# Mutating a minibinder against a bacterial TfoX/Sxy family protein

The target is a bacterial TfoX/Sxy family protein, or possibly one domain of it.

Target sequence: MPERNAFVDHCLALLAPLGPVAPRAMFGGWGFFLDGNMFGLIAYGQLYLKADQASIETFAAAGSEPFVYEGKGKPVTMSYWRAPEDAMEAPDALLPWAELAVAAARRGAAKKNKTKKPARQRKTPRLS

Starting binder sequence: SKEKERREAIQDLNMFMTKIYGDLPSNKEIDEFVASVKKAYPNFIKEAIKITEEMLIEDADVMSPEVRAKFLHLKEQLEKQLQ

Predicted structure:
Amino acid sequence: MPERNAFVDHCLALLAPLGPVAPRAMFGGWGFFLDGNMFGLIAYGQLYLKADQASIETFAAAGSEPFVYEGKGKPVTMSYWRAPEDAMEAPDALLPWAELAVAAARRGAAKKNKTKKPARQRKTPRLS
Amino acid sequence: SKEKERREAIQDLNMFMTKIYGDLPSNKEIDEFVASVKKAYPNFIKEAIKITEEMLIEDADVMSPEVRAKFLHLKEQLEKQLQ
């Protein structure tokens, strides 16, 4: 029974200038999709944004770091970097970072040669 | 503590499945994850297979061929841990 919490709604409000961002409940967390491509995720109460070779240095220069999940198994890393803290203050502060994320997601999707329908919020993942 | 261990194992798997959607990891990365699950949570393998199978069914409509191939690879490698 995961419900969309206040932080998901806050992130959606900040991301609104991108267009119809779709939140999707994913395995006990949330992903953000635009045009069927995941460009953001929420972990540990923070927004992480997709980066690639074109944008990693920009995130690093702002003092951000990549997402690492440290369970008992091997750590899980993703090419998603924390949105800088000051970027989370307003939509126009976040927008440049969010556009980098969408561009990275589009570059990744281009090698797949596919267009997907916008993701819809789906029911609670059944994991327990 | 068994329930805590199970919840931790589910969270590890959940994060990796999110990685499949977000980063499309290589098959080598998937193999390494499966090995780490076997080492850390040997009694979780059957449940991990079930969770992966359920995801392949529930997300069939939205799962790209590339993502589906990675989930299938994850399932196959988990199944090998039972042999």

Every structure and outcome here is a computational prediction, and none comes from a binding experiment.

## 1. p.Ser64Thr

Binder Ser64 sits in a loop and has no consistent contact with the target. The mutation is computed to be neutral, so the starting design remains the parent, the best design so far. Thr64 finds no partner either, which probably leaves its extra methyl group with nothing to do.

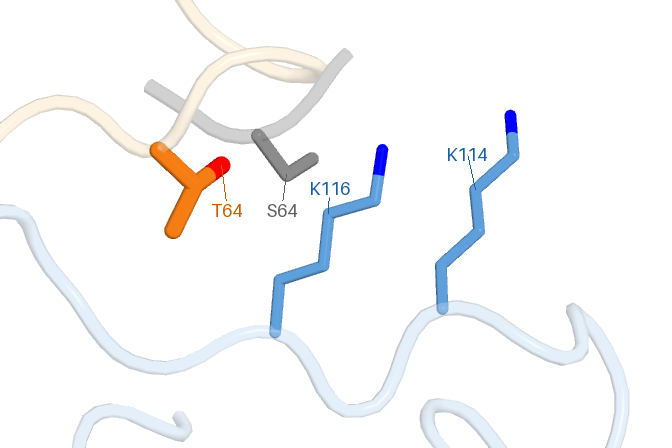
p.Ser64Thr, with the old side chain in gray, the new one in orange, and target Lys114 and Lys116 in blue. Here and below, any dashes link polar atoms that lie close in one sampled model; a bond that most other predictions lack is treated as absent in the text.

## 2. p.Arg6Thr, p.Thr18Leu, p.Ala40Asp and p.Phe71Ala

In binder helix 1, Arg6 has no regular partner and Thr18 touches target Met78. Ala40 in helix 2 meets target Lys72, and Phe71 in helix 4 grazes target Phe27. Predicted binding is about the same, and the parent stays.

Leu18 reaches target Phe27, Met38, Leu41 and Met78, Asp40 still meets Lys72, and Thr6 and Ala71 are disengaged. Binder Glu58 and Asp61 also pick up target Arg24. Gains and losses may cancel, but this mutant cannot separate them.

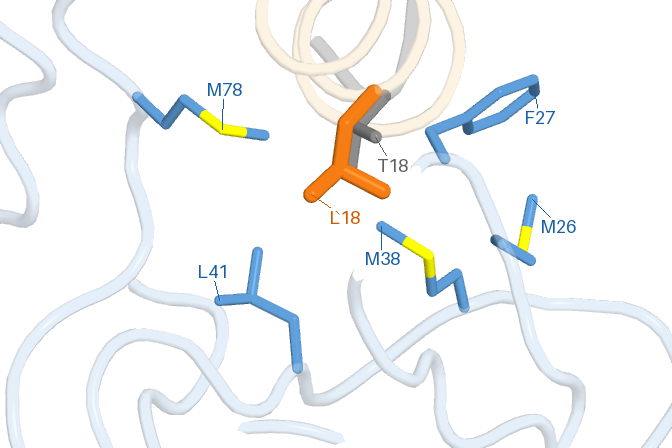
p.Thr18Leu with target Met26, Phe27, Met38, Leu41 and Met78.

## 3. p.Asp23Val

Asp23, at the end of binder helix 1, forms a salt bridge with target Lys50, touches Met78 and hydrogen-bonds to the Ser79 backbone. The mutation is computed to be strongly unfavorable and is dropped. The mutant cannot be placed reliably on the target. Valine has neither a charge nor a side-chain acceptor, so the loss of both polar links is a likely cause.

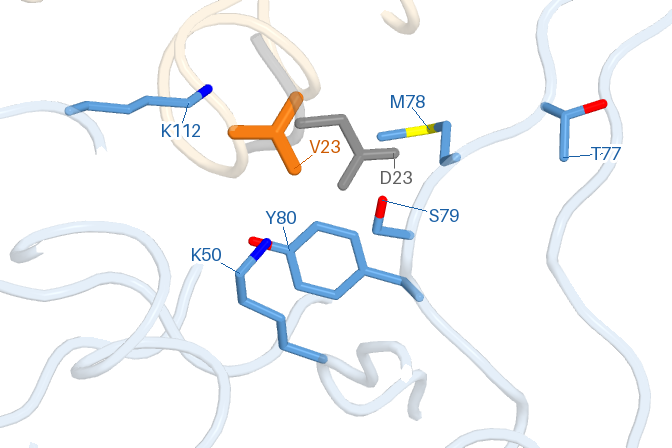
p.Asp23Val with target Lys50, Met78, Ser79 and Tyr80.

## 4. p.Gly22Phe

Binder Gly22, in helix 1, hydrogen-bonds through its backbone to target Lys50 and Tyr80. Predicted binding is weaker with phenylalanine, so glycine stays. No dependable binding mode emerges, but a bulky ring plausibly prevents the close backbone approach those bonds require.

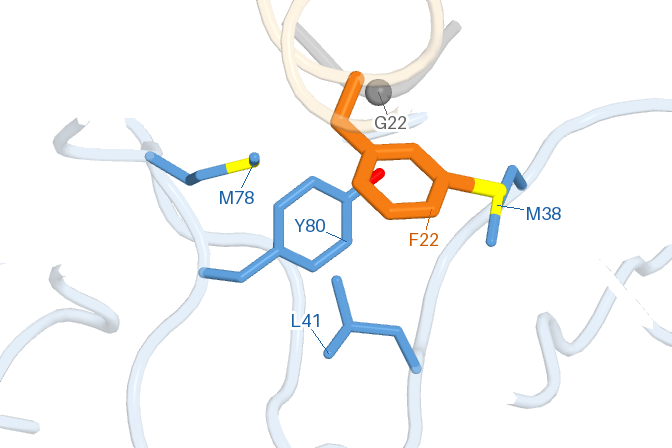
p.Gly22Phe with target Met38, Leu41, Met78 and Tyr80.

## 5. p.Met15Asn

Met15 in binder helix 1 lies against target Phe67 and Tyr69. Asparagine is computed to be unfavorable and is not kept. The mutant's position on the target is uncertain. A short, polar amide is probably a poor substitute for a flexible, nonpolar chain beside aromatic rings.

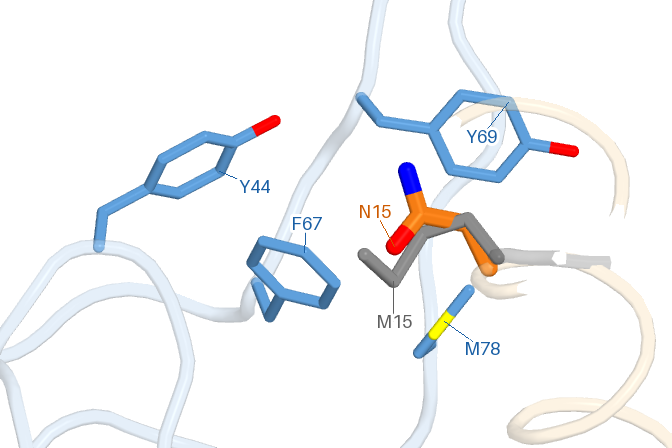
p.Met15Asn with target Tyr44, Phe67, Tyr69 and Met78.

## 6. p.Met17Gln

Binder Met17, also in helix 1, touches target Phe27. Predicted binding hardly changes, and the parent is retained. Gln17 keeps that contact, perhaps because it is similar in length to methionine. Meanwhile, binder Asp12 trades its backbone hydrogen bond to target Tyr69 for contact with Gly71.

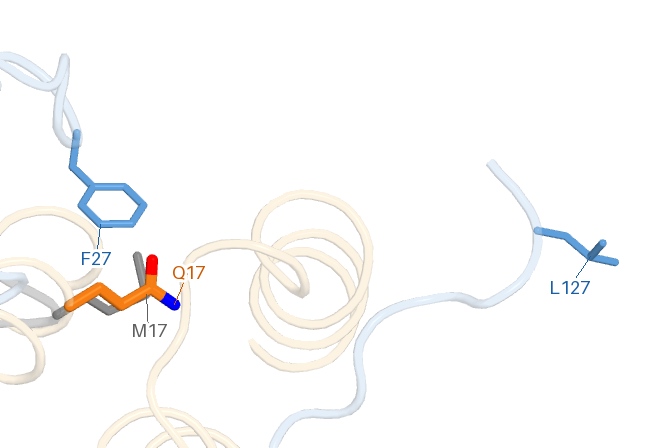
p.Met17Gln with target Phe27 and Leu127.

## 7. p.Thr18Trp

The parent's Thr18, in helix 1, reaches only target Met78. Tryptophan is computed to be favorable, and this mutant becomes the parent.

Trp18 contacts target Met26, Phe27, Gly29, Trp30, Gly31, Met38, Leu41 and Met78, so the indole appears to fill a largely nonpolar pocket that threonine leaves open. Elsewhere on the binder, Gln11 gains a hydrogen bond to target Tyr44, Tyr21 meets target Met38, and the Glu58 backbone bonds to target Arg24.

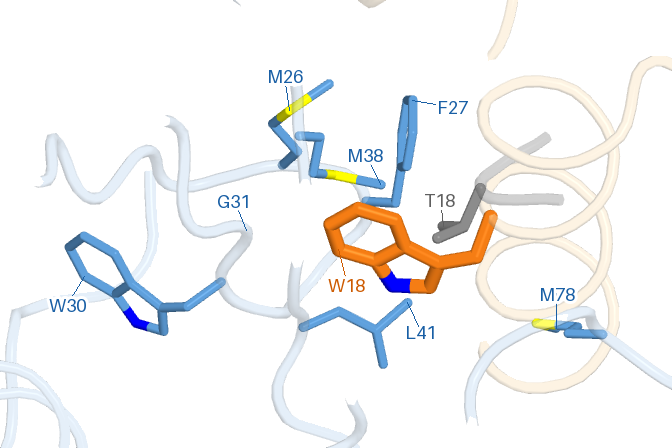
p.Thr18Trp with target Met26, Phe27, Trp30, Met38, Leu41 and Met78.

## 8. p.Asn14Tyr

Asn14 in binder helix 1 rests against target Phe27. Tyrosine makes predicted binding weaker and is discarded. Tyr14 still touches Phe27 and adds no new partner, so the contacts do not explain the loss.

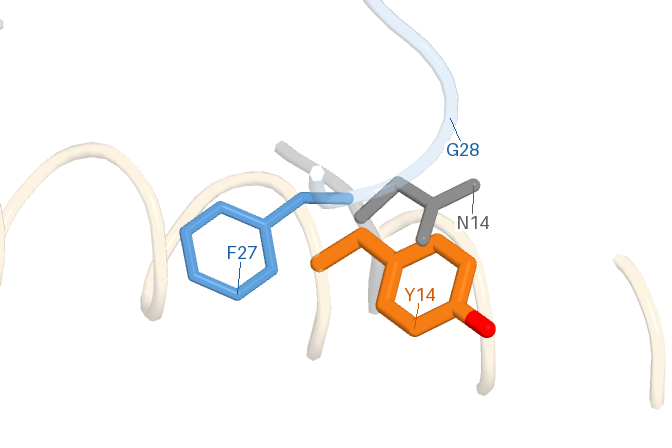
p.Asn14Tyr with target Phe27 and Gly28.

## 9. p.Trp18Tyr

Binder Trp18 occupies the pocket around target Met26, Phe27, Met38, Leu41 and Met78. This exchange of aromatics is computed to be unfavorable, so Trp18 stays.

Tyr18 keeps most of those neighbors and hydrogen-bonds to the backbone of target Met26 and Trp30. However, packing against Trp30 and Gly31 goes, as does binder Glu58's bond to target Arg24. The new bonds may not repay the cost of burying a hydroxyl group.

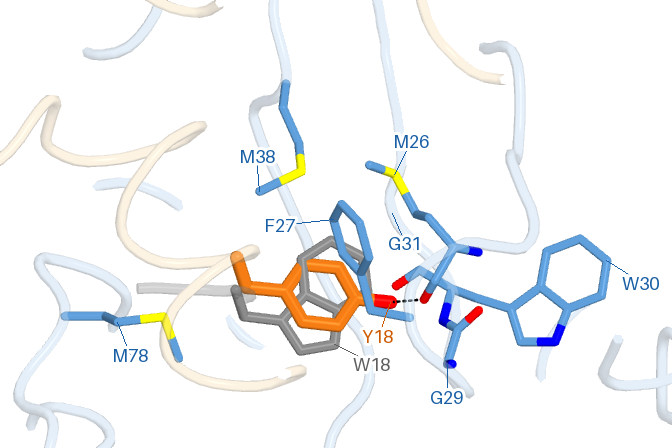
p.Trp18Tyr with target Met26, Phe27, Gly29, Trp30 and Gly31.

## 10. p.Asp61Leu

Asp61, in the loop after binder helix 3, forms a salt bridge with target Arg24. Predicted binding is weaker, and the parent stands. Leu61 makes no lasting contact, and three other binder links disappear: Gln11 to target Tyr44, Lys19 to target Met78 and Glu58 to target Arg24. The charge pair may help seat the binder as a whole.

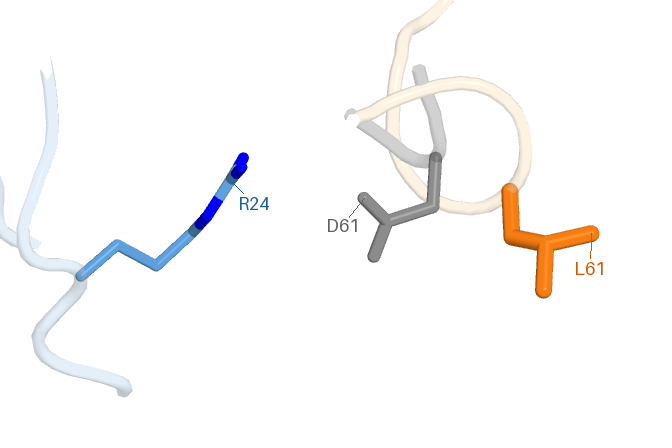
p.Asp61Leu with target Arg24.

## 11. p.Asp59Leu

Asp59, in binder helix 3, also forms a salt bridge with target Arg24. Predicted binding is much stronger with leucine, and the mutant becomes the parent.

Leu59 settles against target Met26 and Phe27, probably extending the nonpolar patch around binder Trp18. Binder Asp61 remains available to pair with Arg24, which may make this salt bridge cheap to give up.

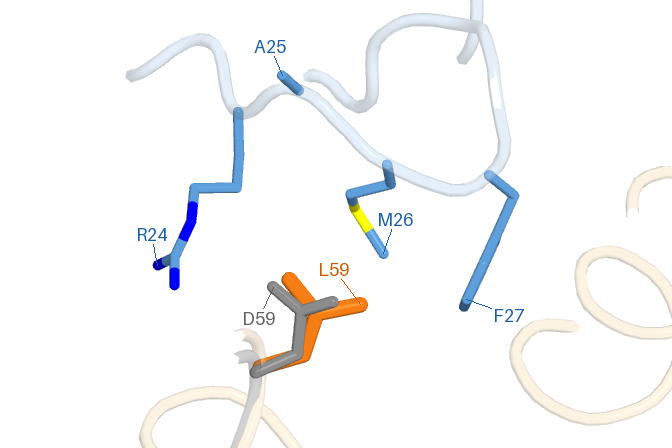
p.Asp59Leu with target Arg24, Ala25, Met26 and Phe27.

## 12. p.Asp12Glu

Asp12 in binder helix 1 lies against target Tyr69 and hydrogen-bonds to it and to the Lys72 backbone. The longer acid is computed to be neutral and is not carried forward.

Glu12 keeps the Lys72 bond and touches Tyr69 and Gly71, but loses the Tyr69 hydrogen bond. Binder Gly22 also loses its bond to target Lys50. The added packing may offset these losses.

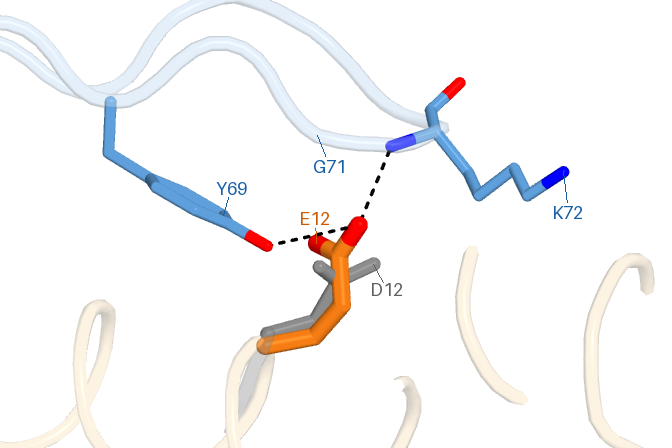
p.Asp12Glu with target Tyr69, Gly71 and Lys72.

## 13. p.Trp18Met

In this parent, Trp18 fills its pocket and hydrogen-bonds to the backbone of target Phe27. Methionine is computed to be unfavorable, and the parent is unchanged.

Met18 touches only target Phe27, Leu41 and Met78, although binder Asp12 gains a backbone bond to target Tyr69. With these neighbors, the slimmer side chain seems to fill the pocket less completely.

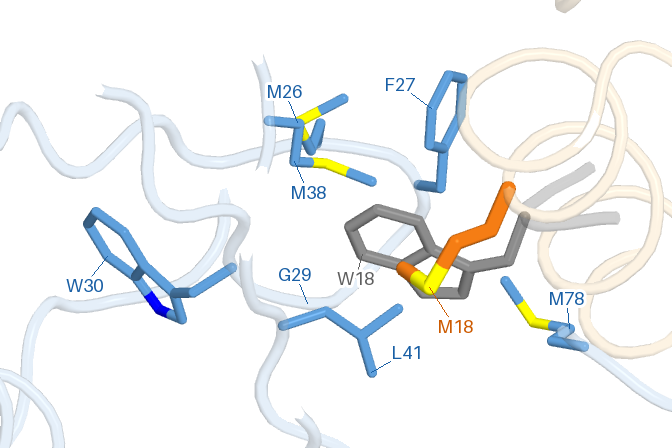
p.Trp18Met with target Met26, Phe27, Met38, Leu41 and Met78.

## 14. p.Glu8Asn, p.Tyr21Glu, p.Met55Gln and p.Glu66Phe

In binder helix 1, Glu8 brushes target Tyr69 and Lys72, while Tyr21 covers target Met26, Phe27, Phe33 and Met38. Met55 in helix 3 touches target Phe27, and Glu66 in helix 4 grazes target Lys112. Together, the mutations make predicted binding much weaker, and none is kept.

Asn8 only brushes Tyr69, Gln55 touches Phe27 and bonds to its backbone, and Phe66 leans on Lys112. Glu21 gains a backbone bond to Lys112 but loses Met26 and Phe33, and binder Asp12 adds a backbone bond to Tyr69. A carboxylate on the nonpolar patch is a plausible cause, though its effect is not isolated.

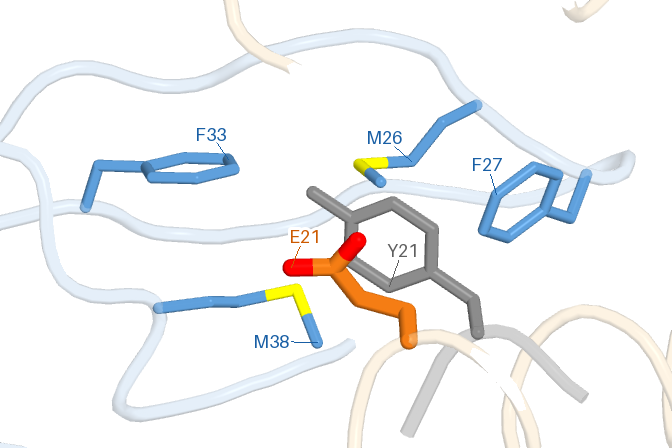
p.Tyr21Glu with target Met26, Phe27, Phe33 and Met38.

## 15. p.Lys19Ser

Lys19 in binder helix 1 runs along target Val76 and hydrogen-bonds to the Thr77 backbone. Serine is computed to be strongly unfavorable, so lysine stays. Ser19 only skims target Val76 and Met78, and is probably too short to supply either the packing or the bond.

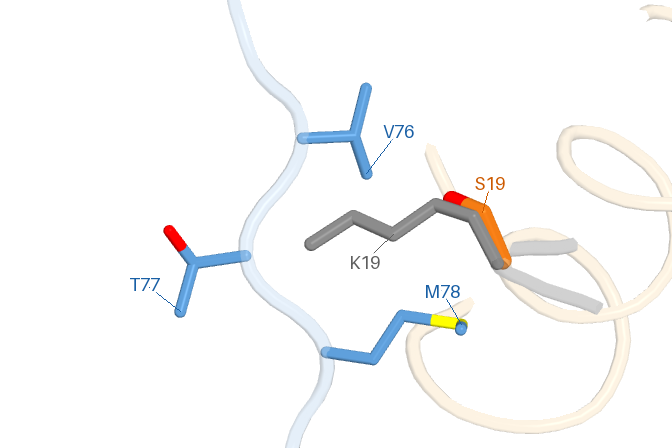
p.Lys19Ser with target Val76, Thr77 and Met78.

## 16. p.Gln11Pro, p.Met15Pro, p.Trp18Thr and p.Tyr21Met

All four positions lie in binder helix 1. Gln11 and Met15 touch target Tyr44 and Tyr69, with Gln11 hydrogen-bonded to Tyr44 and Met15 also reaching Phe67. Trp18 and Tyr21 share the patch around target Met26, Phe27 and Met38.

Predicted binding is far weaker, and the mutant is dropped. It has no reliable docked arrangement. Proline lacks the backbone NH that a helix needs, so two of them probably distort this one, and threonine gives up the indole's bulk. The individual contributions are unknown.

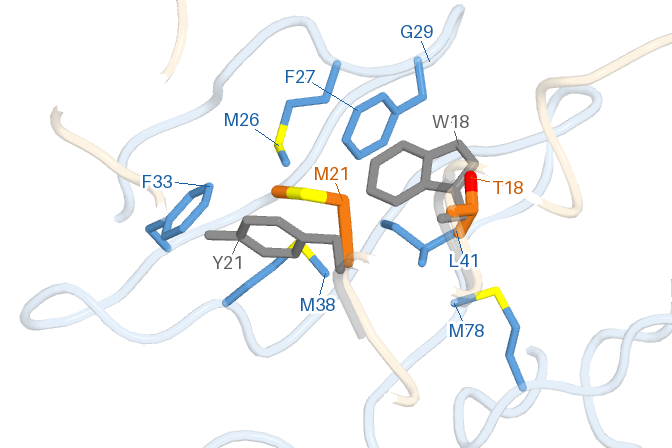
p.Trp18Thr and p.Tyr21Met, overlaid on the parent's pose, with target Met26, Phe27, Phe33, Met38 and Met78.

## 17. p.Gln11Glu, p.Trp18Met, p.Tyr21Met and p.Met55Ser

Binder Gln11 engages target Tyr44 and Tyr69, while binder Trp18, Tyr21 and Met55 gather around target Phe27. The combination is computed to be favorable and becomes the parent.

Glu11 keeps both tyrosine contacts, including the Tyr44 hydrogen bond. Met18 touches target Met26, Phe27, Gly29 and Met78, Met21 touches Met26, Phe27 and Met38, and Ser55 stays against Phe27. Binder Asp12 and Gly22 gain backbone bonds to target Tyr69 and Tyr80, respectively. Binder Phe16 meets target Val76, while Asp23 loses a hydrogen bond to target Ser79.

Since p.Trp18Met alone weakens predicted binding, its effect may depend on its neighbors or be outweighed by them. Slimmer side chains could let helix 1 settle differently, but no single mutation can take the credit.

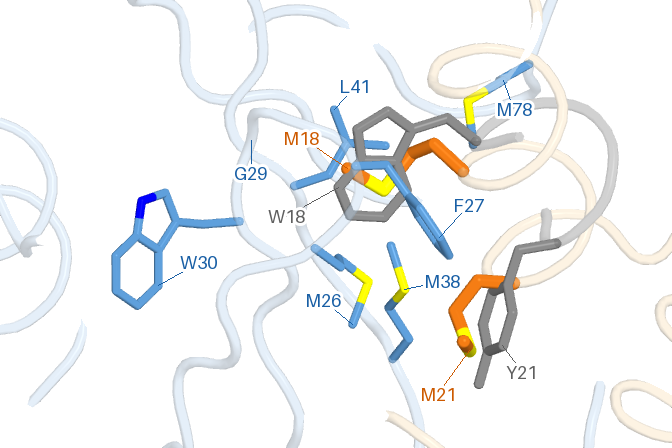
p.Trp18Met and p.Tyr21Met with target Met26, Phe27, Gly29, Met38 and Met78.

## 18. p.Phe16Tyr

Phe16 in binder helix 1 touches target Val76. Predicted binding is essentially unchanged, so phenylalanine stays. Tyr16 makes the same contact, suggesting that the hydroxyl adds little.

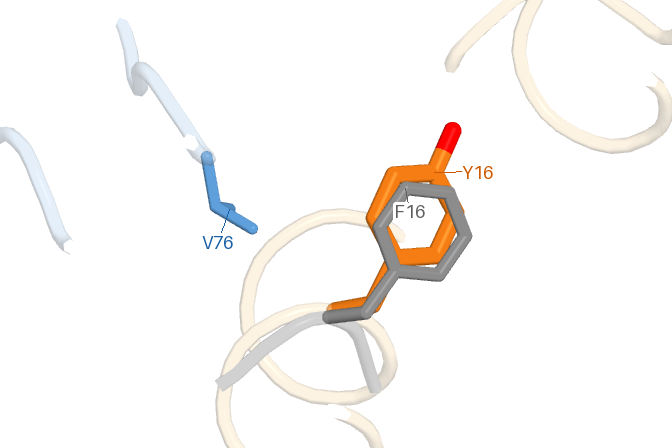
p.Phe16Tyr with target Val76.

## 19. p.Glu66Gln

Glu66 in binder helix 4 lies against target Lys112. Removing its charge is computed to be neutral, and the parent is kept. Gln66 no longer holds that contact, which therefore seems to contribute little.

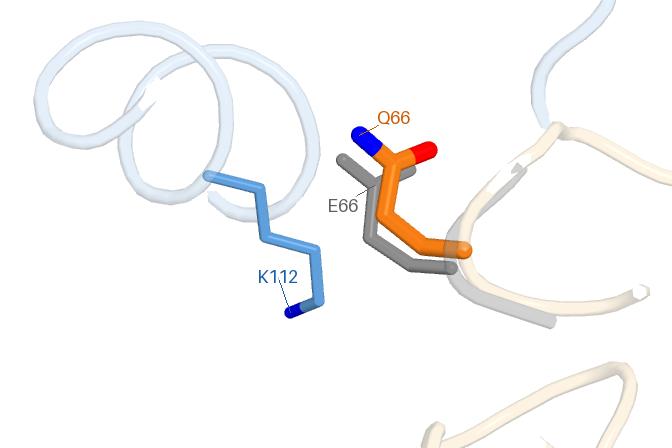
p.Glu66Gln with target Lys112.

## The final design and what the predictions favor

Mutant 17 is the best overall, with a confidently modelled interface and much stronger predicted binding than the starting design. Relative to that start, it carries p.Gln11Glu, p.Thr18Met, p.Tyr21Met, p.Met55Ser and p.Asp59Leu.

Final binder sequence: SKEKERREAIEDLNMFMMKIMGDLPSNKEIDEFVASVKKAYPNFIKEAIKITEESLIELADVMSPEVRAKFLHLKEQLEKQLQ

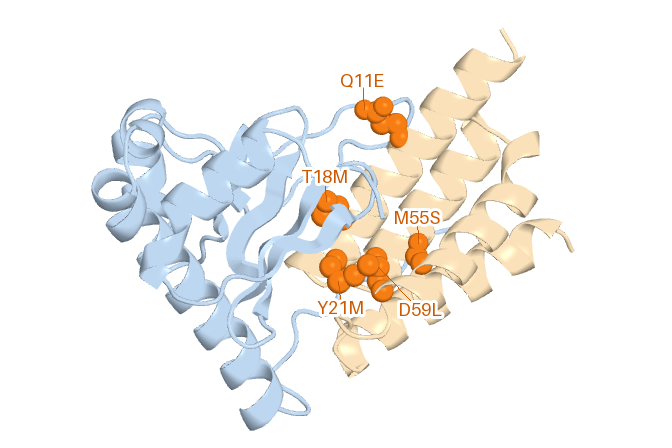
The final complex, with the target in pale blue, the binder in pale orange and side chains that differ from the start as orange spheres.

The predictions favor nonpolar coverage of target Met26, Phe27 and their surroundings by binder positions 18, 21 and 59. Leucine at 59 gives the largest gain from a single mutation. Position 18 prefers tryptophan when changed alone, while methionine works there alongside Glu11, Met21 and Ser55.

Helix 1 carries most of the remaining interface. The models favor a nonpolar Met15 against target Phe67 and Tyr69, a long Lys19 reaching target Val76 and Thr77, and a tiny Gly22. They also favor acids at binder positions 23 and 61, paired with target Lys50 and Arg24.

The predictions argue against making either acid nonpolar, shortening Lys19, putting asparagine at 15, adding bulk at 22 or placing tyrosine at 14 or 18. Prolines in helix 1 and a negative charge at 21 also look worth avoiding, though that evidence comes only from combined mutations.